# Mutations in a minibinder against a Paenibacillus ABM domain-containing protein

Target, an ABM domain-containing protein from an unclassified Paenibacillus: MMEQMTDMKSQENEVLELVMFRLKADTDPKQFIAAAGILEQLLANQIPGFVRRSLLCTEDGTSWTDLISWKDMQSAVSALKQLPATVEFKNFASMIDPQDMVMRHLIPAQKWGTES

Starting binder, 72 residues: MTLAELQRRVREIFREEGVEDSALLIYFLSYVSLKRYRGLSEEEAEELRRELSKTFPEADAVAARVEELLRQ

Predicted starting complex, target first:
């Protein structure tokens, strides 16, 4: 039954990875955004199941959110296997303050509004 | 235990072990989130731990404690 239940699962939903954080003291936001962009190129070109990403911050630049859309949960798991060994991920992550970091994996419960 | 409390305890483990590597922390926060949400297979978890040990010298210091935390 385990194999049959896995085979009979409906299509897996999009998974949103939400990371909220502050940057380490004295981090230049332009350098952080540049490192995020280098990681973006890796995600887009090398990581199966990556869909889209938004890097967000408060107007005063003190609180940041990295919101990543994955095709399904398996894609998010697969990315966790691949990213830690990459210089792109390590460089990006090295700028983040570990003390206030929050992470969630979410599925869309409902969406409203205009979408592209 | 809620995911928020689980992740707070992961951050406490890092603090107590003196591990300040943010990439490793992101990894373990993601790991516990994925394991709670999907229930990673033991095979998947073992693969992740093997790759982690190659990449982060401090991983072994925290990995056992995170696994013990997950068994609670």
């Amino acid at each position: 039954m385990m194999e049959q239940m896995t085979d009979m699962k409906s299509q897996e939903n999009e998974v949103l990875e939400l990371v909220m954080f502050r940057l380490k003291a004295d981090t230049d936001p332009k350098q952080f955004i540049a490192a995020a962009g280098i990681l973006e190129q890796l995600l887009a070109n090398q990581i199966p199941g990556f869909v889209r990403r938004s890097l967000l911050c408060t107007e005063d630049g003190t609180s940041w959110t990295d919101l990543i859309s994955w095709k399904d949960m398996q894609s998010a798991v697969s990315a966790l296997k691949q990213l830690p060994a990459t210089v792109e991920f390590k460089n990006f992550a090295s700028m983040i303050d570990p003390q206030d970091m929050v992470m969630r994996h979410l599925i869309p419960a409902q969406k409203w509004g205009t979408e592209s | 235990m809620t995911l928020a409390e689980l992740q707070r305890r992961v951050r406490e483990i890092f603090r107590e072990e003196g591990v300040e590597d943010s990439a490793l922390l992101i990894y373990f926060l993601s790991y516990v989130s994925l394991k709670r949400y999907r229930g990673l297979s033991e095979e998947e978890a073992e693969e992740l731990r093997r790759e982690l040990s190659k990449t982060f010298p401090e991983a072994d210091a925290v990995a056992a404690r995170v696994e013990e935390l997950l068994r609670q």

The site on the target combines a strand (V102 to L106), the loop before it (I96 to M101) and a largely hydrophobic helical surface (M73 to A93). Binder helix 2 lies across all three, while helix 1 meets the strand and helix 3 meets the helical surface. All structures and effects on binding described here are computed predictions, not laboratory measurements.

Each design adds mutations to the current lead, the best design up to that point, and is compared with it. Mutated positions always belong to the binder.

## Design 1: L29W

L29W is predicted to destabilize the complex severely. In helix 2, L29 rests against target M101 and M103. Tryptophan keeps both and also reaches V102, but binder Q7 loses its side-chain contact with target M103, and binder I26 loses target A93. The indole is probably too bulky to fit here without displacing its neighbors. The starting binder remains the current lead.

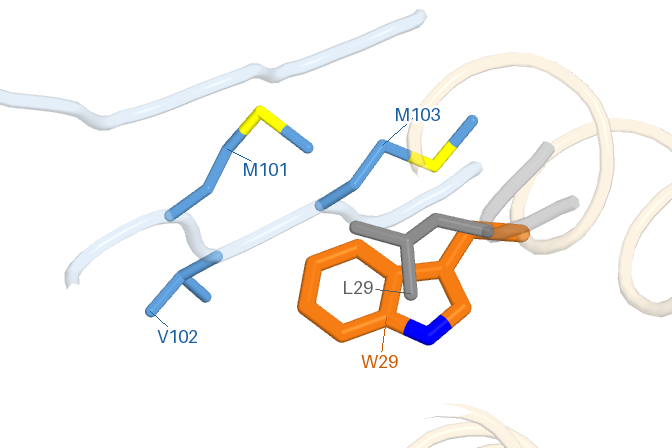
L29W beside target M101, V102 and M103, with the old side chain in gray, the new one in orange and target residues in blue. In every panel, a dashed line is a polar contact in that particular model; the text counts only contacts that most of the models share.

## Design 2: Q7V/S33H

With Q7V/S33H, predicted affinity decreases. Q7, in helix 1, touches target M103 and hydrogen-bonds to its backbone, whereas the short, nonpolar valine makes no lasting contact. In helix 2, histidine keeps the bond S33 makes to the target H105 backbone and leans against R104 and H105, but the other hydrogen bond to H105 disappears. Binder L34 also loses target A76 and L80. Either mutation could be responsible, and neither is kept.

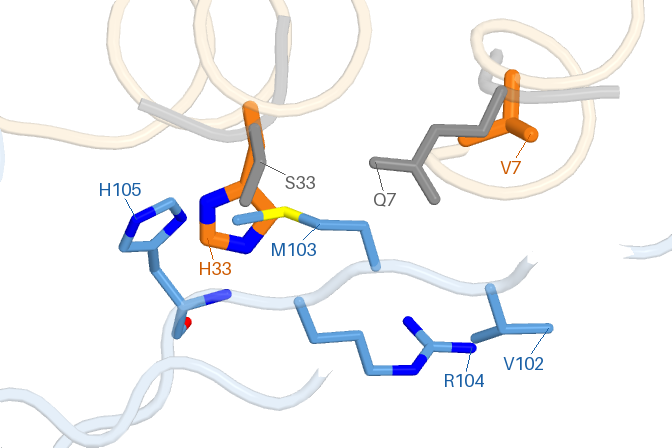
S33H and Q7V near target V102, M103, R104 and H105.

## Design 3: A23L/I26E

A23L/I26E gives a large predicted loss. Both helix 2 residues originally touch target F89, and I26 also meets A93 and M101. The model cannot place the mutant reliably, so its contacts are unknown. Burying a carboxylate among nonpolar groups is generally costly, and leucine may crowd F89, but the two effects cannot be separated. The pair is dropped.

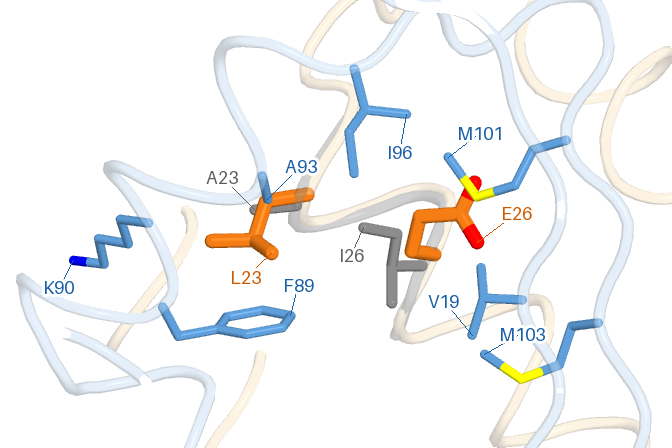
I26E and A23L, laid onto the earlier design's pose, near target F89, A93 and M101.

## Design 4: L3E

L3E is predicted to improve binding. In helix 1, leucine merely lies against target R104, while glutamate forms a salt bridge with it. Binder R38 gains a hydrogen bond to the target H105 backbone, although a few nonpolar contacts along helix 2 lapse. Matching the arginine's positive charge is the likely benefit. This design becomes the current lead.

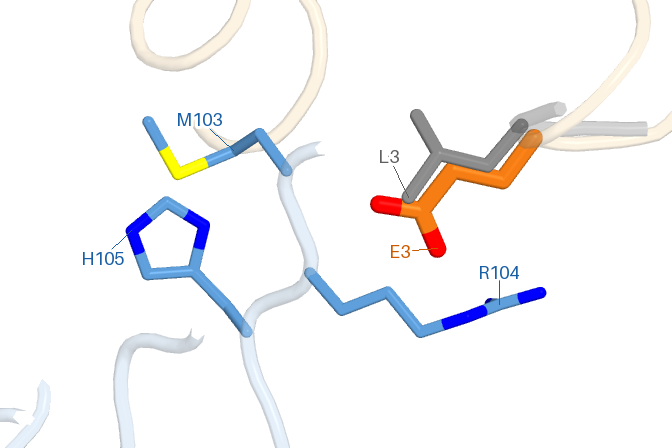
L3E beside target M103, R104 and H105.

## Design 5: R11F

R11F leaves predicted affinity essentially unchanged. R11, in helix 1, touches target D100 and hydrogen-bonds to the M101 backbone. Phenylalanine gives up both and rests against M101 instead, while binder I26 and L34 regain target A93 and A76. Nonpolar contact may roughly offset the lost polar interaction. The current lead keeps R11.

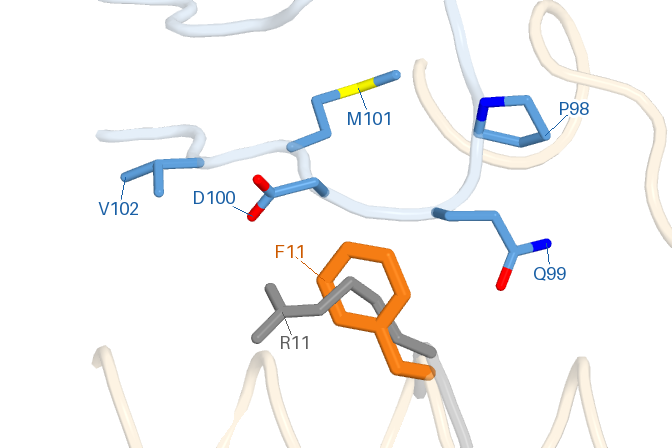
R11F near target D100, M101 and V102.

## Design 6: L25R/L48F

L25R/L48F is predicted to impair binding. L25, in helix 2, covers target P98 and M101, but arginine retains only P98. In helix 3, phenylalanine keeps the contacts of L48 with target L80 and K81 and adds V77. Placing a charge beside the nonpolar M101 is a plausible cause, though the larger ring may also contribute. Both mutations are discarded.

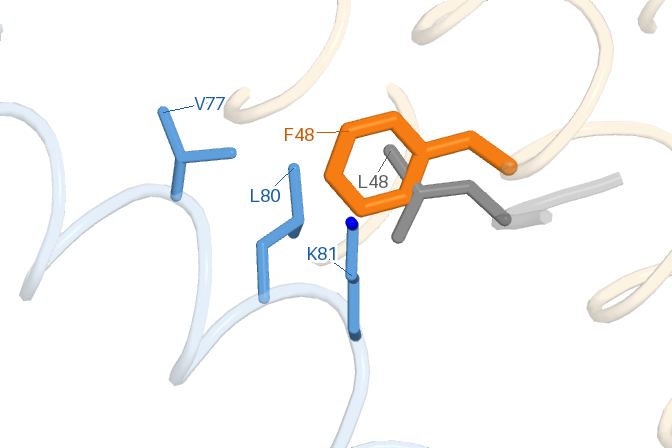
L48F beside target V77, L80 and K81.

## Design 7: L48I

L48I has no appreciable effect on predicted binding. Isoleucine touches target L80 and K81 just as leucine does, suggesting that this helix 3 position accepts either branching pattern at the same size. The current lead is unchanged.

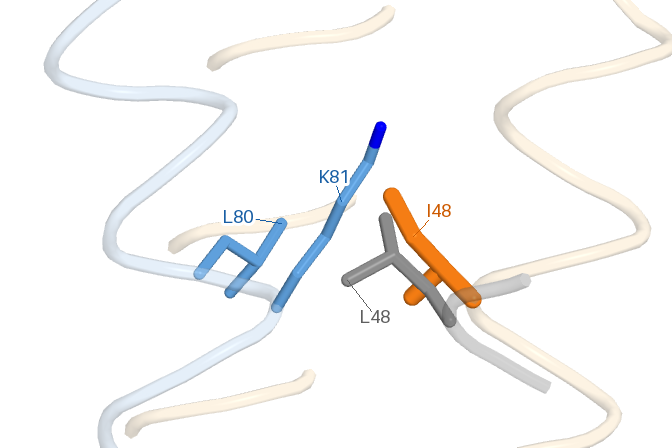
L48I next to target L80 and K81.

## Design 8: Q7Y

Predicted affinity falls sharply with Q7Y. Position 7 still touches target M103 and hydrogen-bonds to its backbone, so the local contacts do not explain the result. Elsewhere, some contacts form while binder S22 and L25 lose nonpolar contact with target I96 and M101, respectively. The ring may shift how the binder sits against the target loop. Q7 stays.

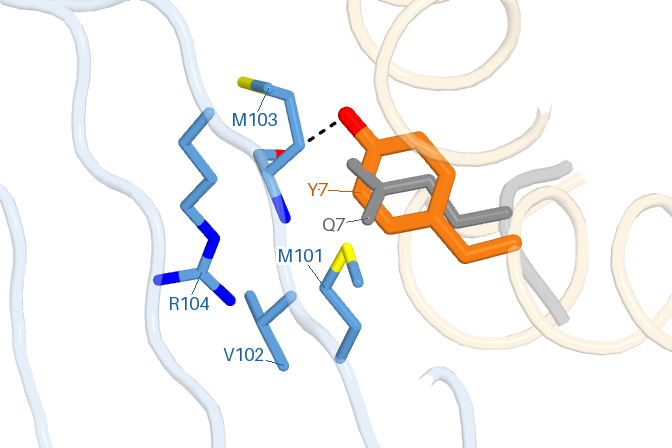
Q7Y near target M101, V102, M103 and R104.

## Design 9: E3N/S22F

E3N/S22F is predicted to destabilize the complex strongly. Neutral asparagine loses the salt bridge to target R104 and only grazes M103. In helix 2, S22 touches target I96 and hydrogen-bonds to its backbone; phenylalanine spreads over K24, I96 and P98 but loses that bond. Each mutation removes a polar interaction, so neither can be blamed alone, and the pair is not retained.

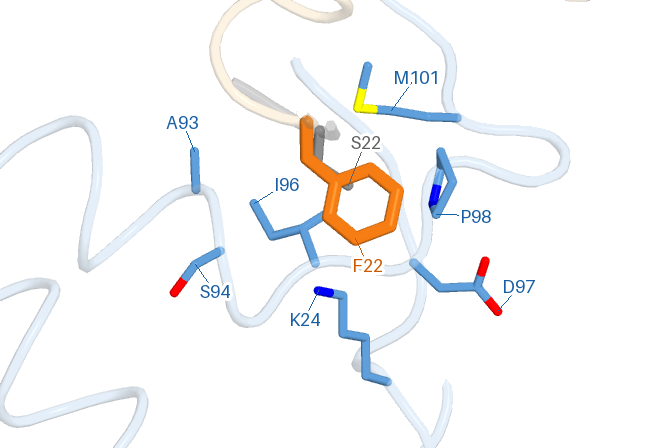
S22F among target K24, I96 and P98.

## Design 10: S30M

S30M produces a predicted loss. S30, midway along helix 2, touches target L80, and methionine extends to F89 and M103 as well. However, binder S22 loses its side-chain contact with target I96, and binder R38 loses its bond to the target H105 backbone. The longer side chain may unsettle the ends of the helix despite its hydrophobic surroundings. The current lead keeps serine.

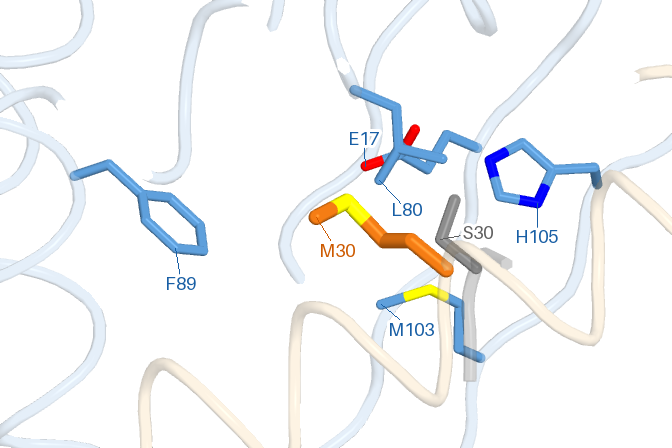
S30M near target L80, F89 and M103.

## Design 11: S22K

S22K is predicted to impair binding severely. Lysine reaches target A93, S94 and P98 but abandons I96, including the backbone hydrogen bond, and binder L25 loses target M101. Here the loss follows from position 22 alone. Together with S22F, it suggests that this loop needs a small hydrogen-bonding partner that larger side chains cannot replace. S22 is retained.

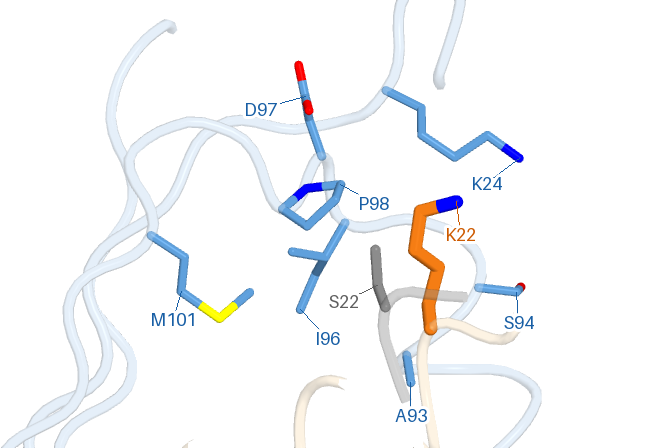
S22K near target A93, S94, I96 and P98.

## Design 12: Y27T

With Y27T, predicted affinity increases. Y27, in helix 2, touches target L80 and P84, while threonine touches only P84. Binder A23, I26 and L34 pick up target K90, A93 and A76, respectively, although some contacts with M73 and L80 are lost. Removing the ring may let the helix settle more comfortably against the target. The design, now carrying L3E/Y27T, becomes the current lead.

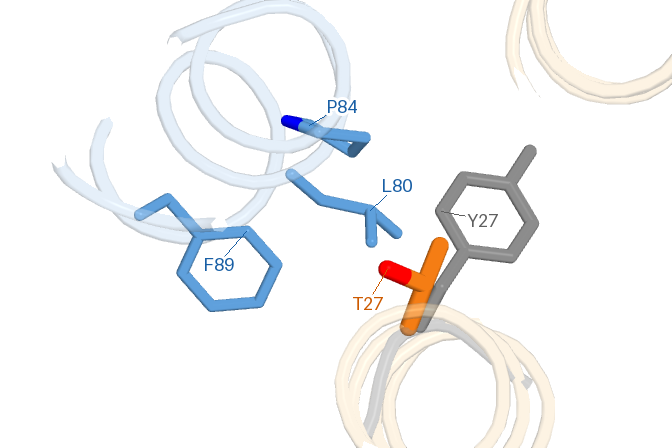
Y27T beside target L80, P84 and F89.

## Design 13: Q7R/I26L

Q7R/I26L is predicted to be about neutral. Arginine loses the hydrogen bond to target M103 and lies against V102 and R104, close to the latter's like charge. Leucine at position 26 keeps target F89 and M101 and trades A93 for V19 and M103. The salt bridge from binder E3 to target R104, absent in the current lead, reappears. Gains and losses may cancel, and neither mutation is adopted.

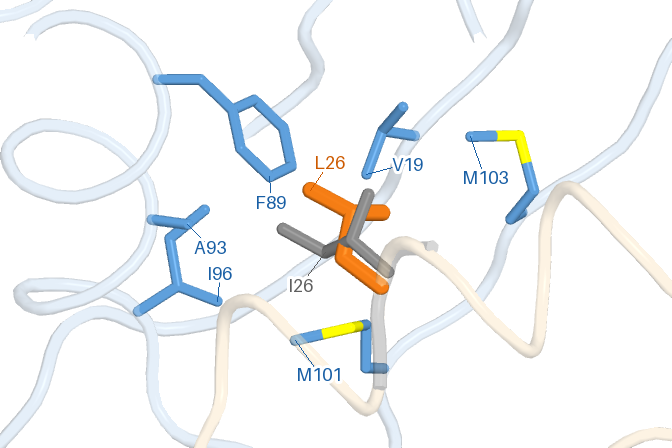
I26L among target V19, F89, M101 and M103.

## Design 14: Q7F/I26L

Q7F/I26L is predicted to destabilize the complex. Phenylalanine touches target M103 without the hydrogen bond, and L26 meets V19, F89 and M101. Binder R11, L25 and L29 lose target D100, M101 and M103, respectively. Because only position 7 differs from the preceding design, phenylalanine appears less suitable there than arginine, consistent with the poor predicted result for tyrosine. The current lead stands.

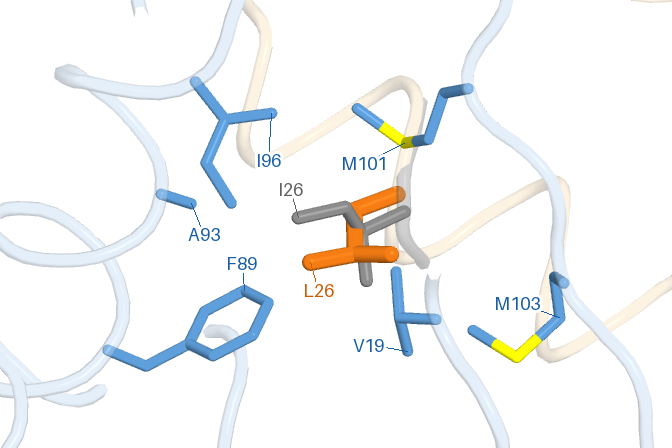
I26L near target V19, F89 and M101.

## Design 15: L48I

On the L3E/Y27T background, L48I again leaves predicted binding about the same. Leucine here touches only target L80, and isoleucine adds K81. The salt bridge to K81 passes from binder E44 to binder E47, apparently an even exchange. L48 is kept.

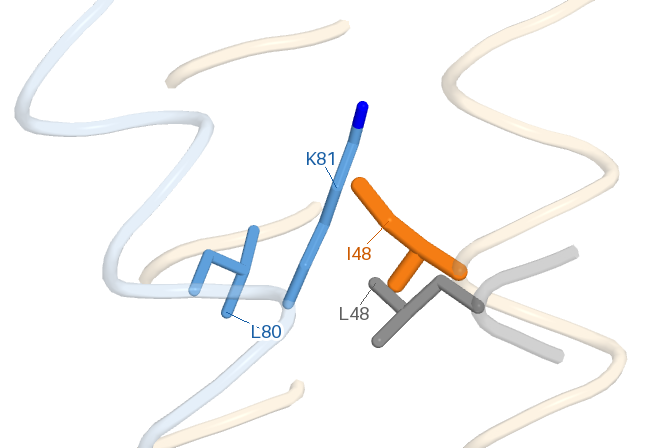
L48I beside target L80 and K81.

## Design 16: Q7N/G39A

Q7N/G39A yields a predicted gain. The shorter asparagine preserves the hydrogen bond to the target M103 backbone while giving up the side-chain contact. G39, in the loop after helix 2, only brushes target M73, Q74 and V77; alanine sits against M73 and hydrogen-bonds to Q74 through its own backbone. Binder R11 and Y31 also gain contact with target M101 and L80, respectively. A compact amide and a less flexible loop could both help, but neither mutation is tested alone. Both are carried forward.

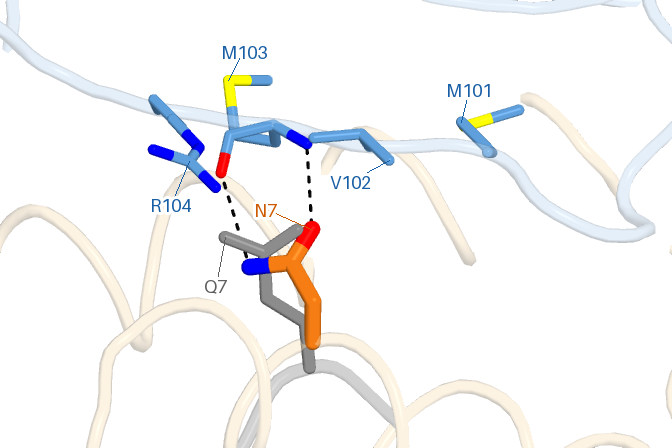
Q7N near target M101, V102, M103 and R104.

## The resulting binder

The best design overall is L3E/Q7N/Y27T/G39A, with a large predicted gain over the starting binder and a confidently modelled interface.

Final sequence: MTEAELNRRVREIFREEGVEDSALLITFLSYVSLKRYRALSEEEAEELRRELSKTFPEADAVAARVEELLRQ

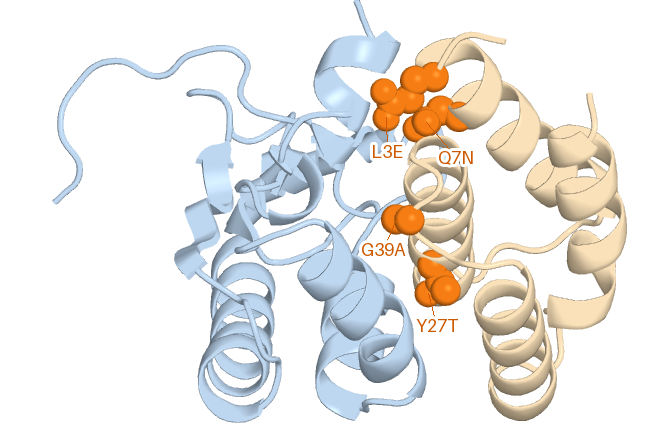
The whole final complex, with the target in pale blue, the binder in pale orange and side chains that differ from the start as orange spheres.

## What this target wants from a binder

The predictions favor a hydrophobic center of moderately sized side chains on helix 2. Binder A23 and I26 cover target F89, L25 and L29 meet target M101, and L34 spans target M73, A76, V77, L80 and H105. Binder Y37 and L40 extend this surface, and position 48 accepts leucine or isoleucine against target L80. Threonine is preferred to tyrosine at position 27, and serine to methionine at position 30.

Around that center, the predictions favor polar groups matched to the target's exposed backbone: S22 for target I96, a compact amide at position 7 for target M103, and Y37 for target H105, which S33 also hydrogen-bonds. Position 11 is more permissive. Glutamate suits position 3 beside target R104, although the final model shows contact with R104 and a hydrogen bond to the H105 backbone rather than a salt bridge. Alanine at position 39 is supported only together with N7.

The changes to avoid are large side chains at position 22, tryptophan at 29 and aromatic rings at 7. Charges at 25 and 26 also look unfavorable, though each appears only in a double mutant. At this site, touching more target residues is an unreliable guide to predicted affinity, and the predictions favor side chains that fit without disturbing their neighbors.